The binder covers a patch on the iron-sulfur cluster repair protein YtfE where neighbouring helices and a connecting loop expose several methionines among other nonpolar and polar side chains. The binder itself is a helical miniprotein of 71 residues.

Target sequence: MSSPTQLLPDHHKYCDDLFVAAEDAAARADWAAATTACNHFRAQMAAHFEAEETVLFPDFEATTGMSDGPTQMMRYEHEQMRSLLEQLAQACAARDGGGYAGVAETLLMLLQQHNMKEENILYPMCDQALGSRAQAVGAQMSALLERAGA

Starting binder: MSKEERPEVTDLLWIIATEVFPEVLRYREEYGKEAAIEVLKEAAREYFKENGKDPELLEKLLDYIQEVLGN

A model of the two together, with the target as the first chain:
Amino acid sequence: MSSPTQLLPDHHKYCDDLFVAAEDAAARADWAAATTACNHFRAQMAAHFEAEETVLFPDFEATTGMSDGPTQMMRYEHEQMRSLLEQLAQACAARDGGGYAGVAETLLMLLQQHNMKEENILYPMCDQALGSRAQAVGAQMSALLERAGA
Amino acid sequence: MSKEERPEVTDLLWIIATEVFPEVLRYREEYGKEAAIEVLKEAAREYFKENGKDPELLEKLLDYIQEVLGN
Repeated sequence: MSSPTQLLPDHHKYCDDLFVAAEDAAARADWAAATTACNHFRAQMAAHFEAEETVLFPDFEATTGMSDGPTQMMRYEHEQMRSLLEQLAQACAARDGGGYAGVAETLLMLLQQHNMKEENILYPMCDQALGSRAQAVGAQMSALLERAGA
Repeated sequence: MSKEERPEVTDLLWIIATEVFPEVLRYREEYGKEAAIEVLKEAAREYFKENGKDPELLEKLLDYIQEVLGN
């Protein structure tokens, strides 16, 4: 059973692969494939945010006494990315290649910075706070990710 | 570290790390984890000097950085 600090970086990589697949399909103007890939990408991102926001971040906040620190910043960035994910779907529906590419470029920059801050700083902080609870929390999050068809 | 000190140290690590994150990431990729940790520790020292913060808290922050990121 993986801890959150093992599970979540692996899921980041999986989402990165889905991002690339959707971007490639949109770049080819294969809108049937792009819509399918974009919806899969968005579903996995939504599950990732949900697992963090409902399991990991509340545990960190309760354990450390910090609710206005790093996890609140990550929640704000999640909202920014949710908006960009919706714009990707809208570009697919509109068959708007230029729009898709522009939104994807913005999302990629935000997502890369977001994931690197989590992987290099926040997740180690969460792991420290979790201590012996890491395995149970990881199982809980894994179940949420599996429900999304990861 | 006490329950009250952990939130402050956690906040400071986050503030400092986000300020110098491109350099932390670059050193981690080129020279490894220990080099990235030292970049962050040096940034913490500079932050405390510039903001006139308590040297005892700096020592706790440096220990926290090593404990959290060195494992």

All structures here are predicted, and each gain or loss of binding reflects a model's assessment of the interface, with nothing measured. Every variant is compared with its parent, the best design up to that point.

## Variant 1: W14D

Computed binding goes down with W14D, in the binder's first helix. Neither the starting design nor this variant is placed reliably on the target, so contacts cannot explain the result. Trading a large aromatic ring for a small carboxylate plausibly removes useful nonpolar surface. The start remains the parent.

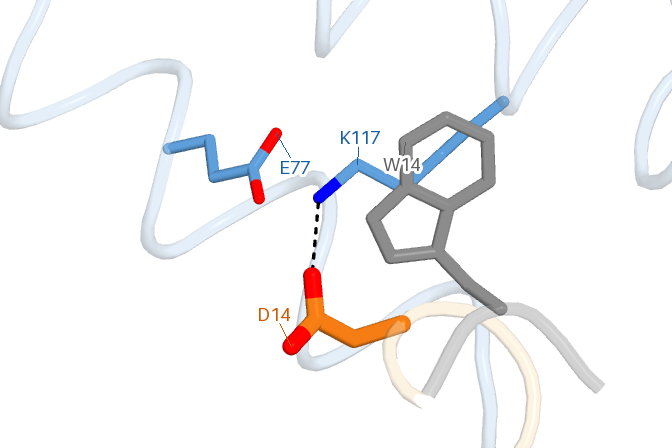
W14D near target E77 and K117, with the old binder laid onto the new pose, the old side chain in gray, the new one in orange and target residues in blue. These views use one predicted model apiece and draw its polar contacts as dashes; the discussion ignores those that don't recur across predictions.

## Variant 2: D11Q

D11Q, also in helix 1, sends computed binding sharply up. The binder now takes a well-defined position, with Q11 lying against M66 in the target's loop. Glutamine is longer than aspartate, uncharged and more comfortable in a helix. Any of these could help beside a methionine, and this comparison alone cannot separate them. Q11 is carried forward.

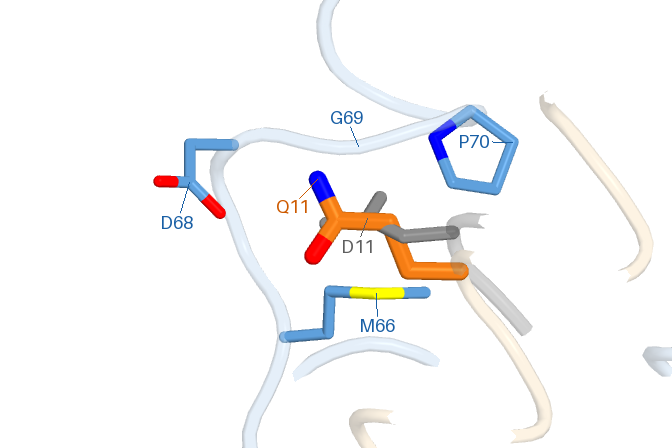
D11Q beside target M66, D68, G69 and P70.

## Variant 3: A17E

With A17E, computed binding falls steeply. In the parent, this helix 1 alanine rests its methyl group on target I121, whereas the variant has no dependable placement. The helix probably passes too close to the isoleucine to admit a long, charged side chain, so A17 stays.

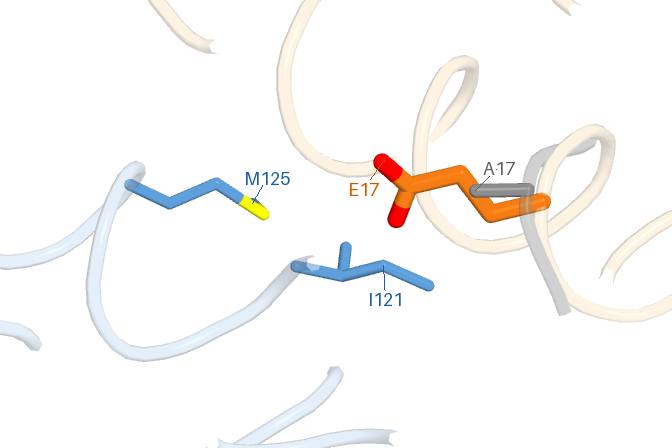
A17E near target I121 and M125, with the variant laid onto the earlier design's pose.

## Variant 4: R6S and W14V

Together, R6S and W14V in helix 1 bring a large drop in computed binding and are not kept. The model no longer settles on a binding mode. In the parent, R6 only grazes target T63 and T64, while W14 nestles among P70, M73, M74, I121, L122 and M125. Valine could hardly fill that hydrophobic space, making W14V the likelier cause, although the pair does not isolate it.

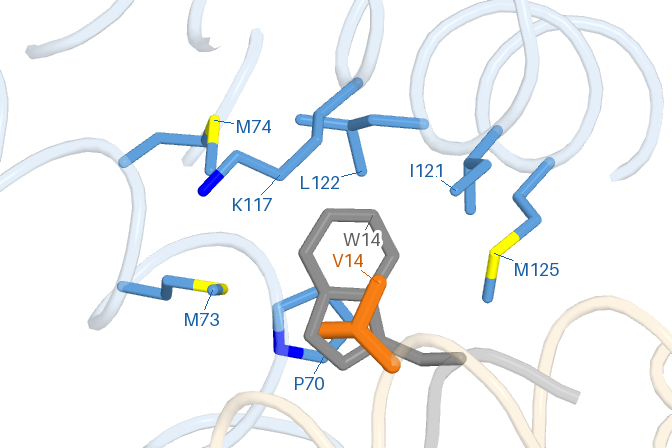
W14V among target P70, M73, M74, K117, I121, L122 and M125.

## Variant 5: R6L and V68P

Pairing R6L with V68P lowers computed binding greatly, and the binder's placement becomes uncertain. The parent's R6 has only marginal contact, but V68, in helix 3, sits against target P124, M125 and Q128. Proline lacks the amide hydrogen needed for helical hydrogen bonding and may distort this second contact patch. The two effects are not separated, and the parent stands.

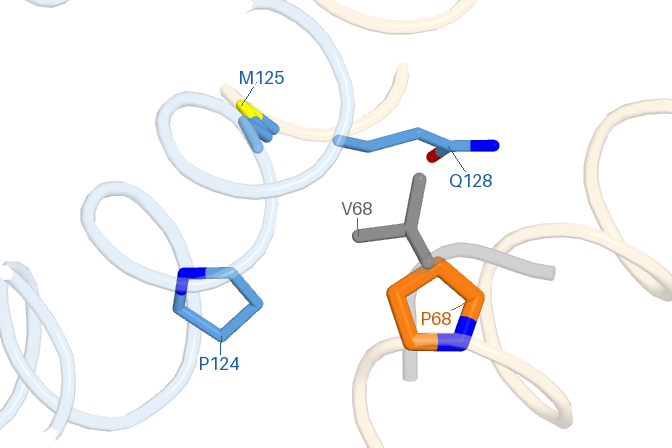
V68P opposite target P124, M125 and Q128.

## Variant 6: P7A

Computed binding goes up with P7A, early in helix 1. Proline and alanine both just brush target T64 and M66, so the contacts offer no clear explanation. Alanine may give a more regular helix while remaining small enough to lie close to the target's loop. This variant becomes the parent.

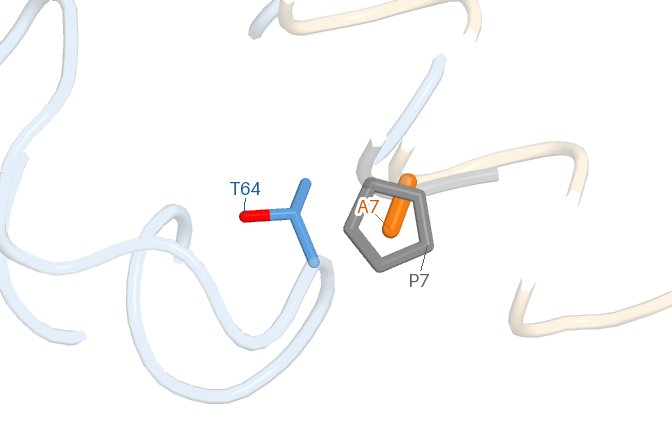
P7A next to target T64.

## Variant 7: T10V

T10V raises computed binding and is kept. Threonine at this helix 1 position touches target F60 and M66; valine retains both and adds T64, P70 and M125. The side chains have nearly the same shape, so replacing a hydroxyl with a methyl probably suits the largely nonpolar surroundings. Elsewhere, binder R6 settles onto target T64 and binder L25 reaches N120, while W14 gives up its contact with target M125.

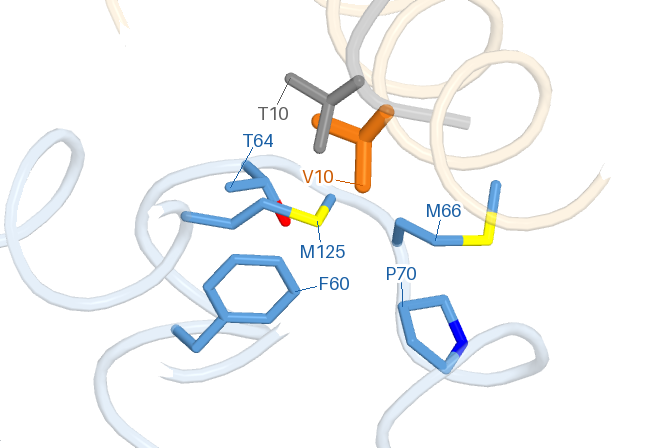
T10V surrounded by target F60, T64, M66, P70 and M125.

## Variant 8: A7V

A7V takes computed binding a long way down. Valine meets the same target loop residues as the parent's alanine, G65 and M66, but binder R6 comes off T64 and binder W14 loses K117. A branched side chain at such a close approach may prop the helix away from the surface. The parent keeps A7.

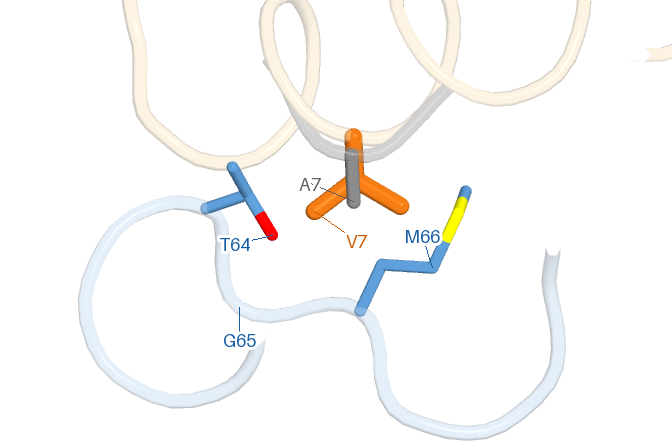
A7V against target T64, G65 and M66.

## Variant 9: W14Y

The mutation W14Y causes a large fall in computed binding. Tryptophan spans target P70, M73, M74, K117, I121 and L122, while tyrosine reaches only P70 and I121. Binder V10 also parts from target M66. Aromatic character alone seems insufficient: the pocket appears to need the breadth of the indole to engage the helices on both sides. W14 is retained.

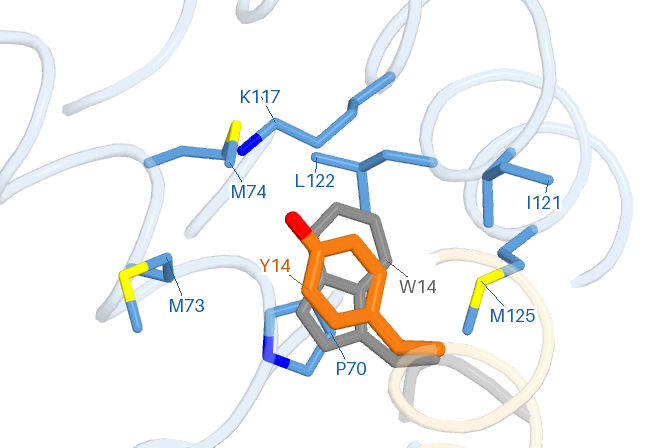
W14Y among target P70, M73, M74, K117, I121, L122 and M125.

## Variant 10: V10Y and V68L

Computed binding drops sharply when V10Y and V68L are combined. Y10 keeps target F60, T64, M66 and M125 but misses P70, and L68 has the same partners as valine. Binder Y64 gains target Q128, yet along helix 1, R6, A7 and L25 lose target T64, M66 and N120, respectively. That pattern suggests a bulky tyrosine displacing the helix, though leucine may share the blame. Neither is kept.

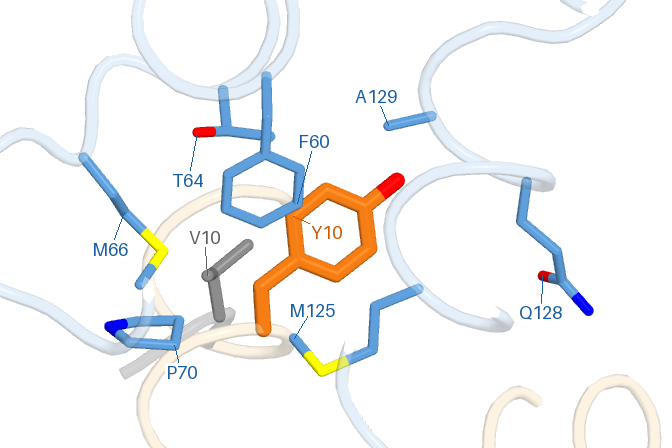
V10Y with target F60, T64, M66, P70 and M125 nearby.

## Variant 11: Q11E

Q11E leaves computed binding about where it was, and Q11 stays. Glutamate leans on target M66 just as glutamine does. Since a negative charge is tolerated here, the earlier gain from D11Q more likely comes from the extra methylene or the better helix propensity, both of which glutamine and glutamate share.

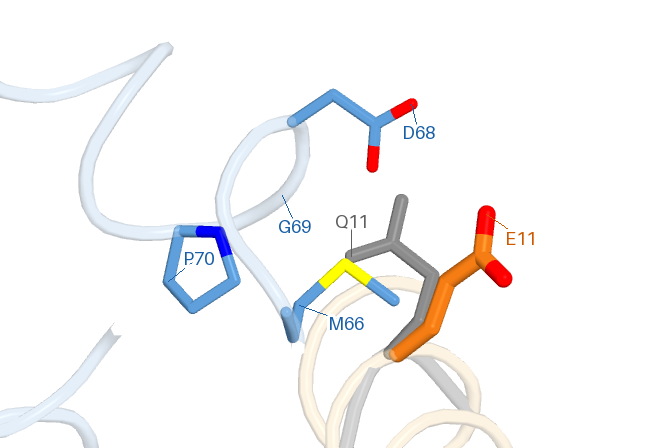
Q11E beside target M66, D68, G69 and P70.

## Variant 12: A7L

With A7L, computed binding is much lower. Leucine still contacts target G65 and M66, but binder V10 loses F60 and T64, and binder L25 loses N120. As with valine, the local contacts survive while others suffer, which supports the idea that extra bulk here keeps helix 1 from seating closely. Alanine remains.

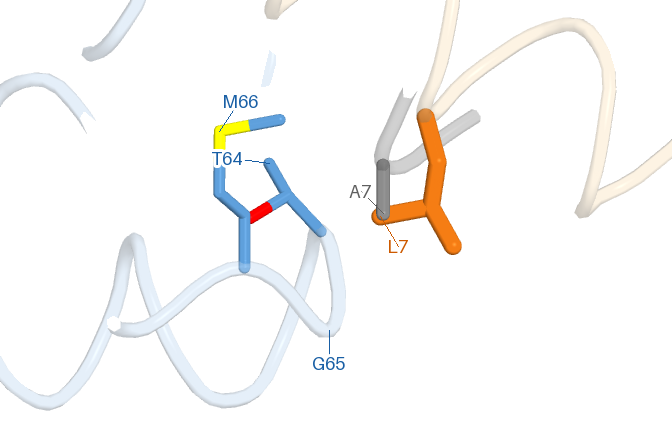
A7L against target T64, G65 and M66.

## Variant 13: R6L and F21L

Combining R6L and F21L, both in helix 1, moves computed binding up, and both pass into the new parent. L6 rests on target T64 as arginine did. L21 keeps phenylalanine's contacts with target M116, K117 and I121 but lets go of N120. Binder K3 gains a hydrogen bond to the backbone of target A62, and target M125 now meets binder Y64 in place of V10.

The leucines may let the helix settle a little differently, but neither can be credited alone. The result does make V68P the more probable culprit in variant 5.

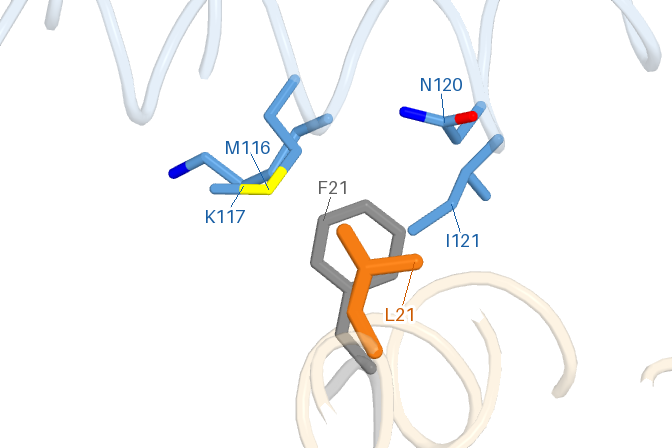
F21L facing target M116, K117, N120 and I121.

## Variant 14: R28A

Computed binding holds roughly steady with R28A, toward the far end of helix 1. The arginine's hydrogen bond to target N120 disappears, alanine finds no lasting partner, and binder L25 loses target M116. A hydrogen bond at the rim competes with water, which may be why it is worth so little. With no gain, R28 stays.

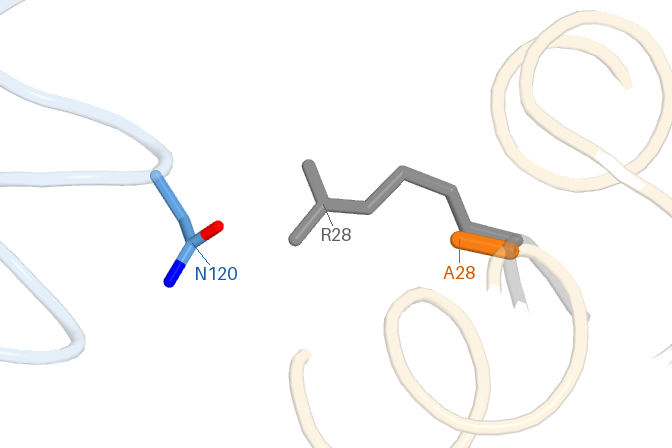
R28A near target N120.

## Variant 15: V10E

V10E drives computed binding far down and is dropped. Glutamate touches target T64, M66 and M125 but loses F60 and P70. The beginning of helix 1 also loosens: K3 loses its hydrogen bond to target A62, and L6 and A7 come away from T64 and M66. Burying a carboxylate in this nonpolar site is probably costly, consistent with valine outperforming threonine.

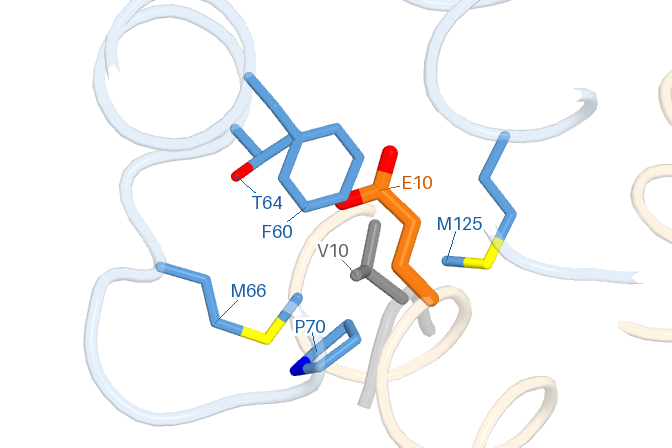
V10E surrounded by target F60, T64, M66, P70 and M125.

## Variant 16: L21P

A steep decline in computed binding follows L21P. Leucine covers target M116, K117 and I121, whereas proline makes no persistent contact with the target. Besides giving up that packing, a proline well inside helix 1 is likely to disturb the backbone that presents most of the interface. L21 is retained.

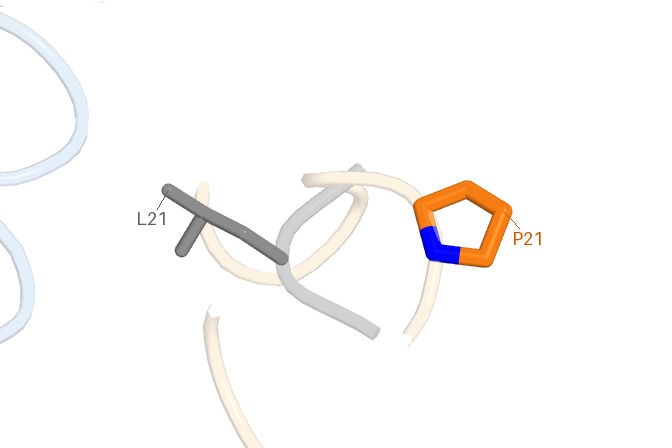
L21P, with the old binder laid onto the new pose and no target residue close enough to be drawn.

## Variant 17: E67D

E67D, in helix 3, makes no appreciable difference to computed binding. Either acid only skims target Q128. The side chain probably faces mostly solvent, where shortening it while keeping the charge should matter little. The parent is unchanged.

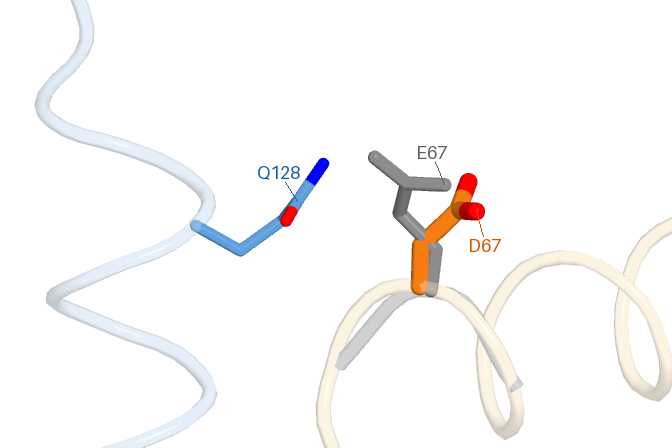
E67D next to target Q128.

## Variant 18: L6M

After L6M, computed binding is essentially level with the parent's. Methionine takes over leucine's contact with target T64, and binder K3 picks up G65. This edge position seems to accommodate either of these similarly sized nonpolar side chains, and L6 stays.

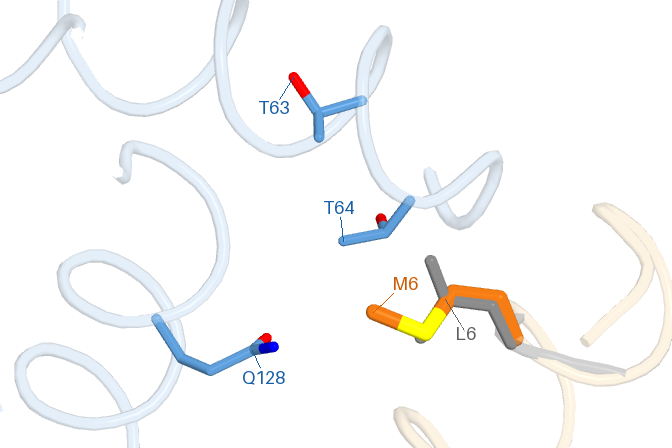
L6M with target T63, T64 and Q128.

## The best design

Variant 13 is the best overall, with predicted binding far above the start's and a confidently modelled interface. It carries R6L, P7A, T10V, D11Q and F21L.

Final binder: MSKEELAEVVQLLWIIATEVLPEVLRYREEYGKEAAIEVLKEAAREYFKENGKDPELLEKLLDYIQEVLGN

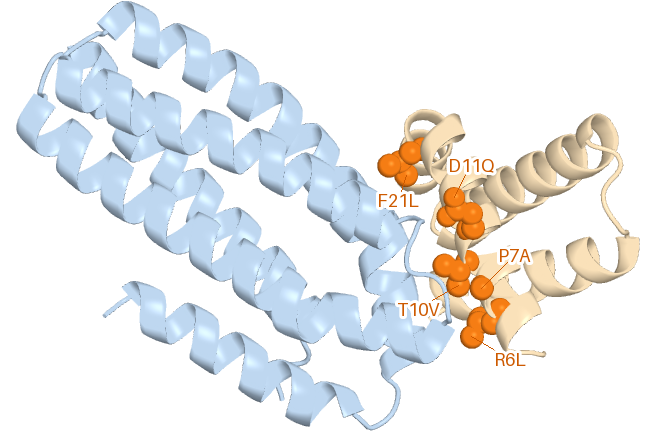
The whole final complex, with the target in pale blue, the binder in pale orange and the side chains that differ from the start as orange spheres.

## What YtfE wants from a binder

The predictions favor a helix laid closely along the methionine-rich patch. At its centre they favor tryptophan at binder position 14, reaching from target P70, M73 and M74 across to K117, I121 and L122. Position 10 does best with compact, nonpolar valine against target F60 and M66. Position 11 takes glutamine or glutamate, apparently needing reach or helix propensity more than neutrality. Positions 7 and 17 favor alanine where the helix passes the target's loop and I121.

Leucines at binder positions 6 and 21 are favored as a pair, with methionine about as good at 6. Helix 3 adds a second patch, where Y64, V68 and L69 together cover target P124, M125 and Q128. At the rim, binder positions 28 and 67 tolerate the mutations tried.

The predictions argue against extra bulk at 7, a carboxylate at 10 or 17, aspartate at 11, a smaller residue at 14 and proline within the contacting helices. Tyrosine at 10 and proline at 68 look unfavorable too, though each appears only alongside another mutation.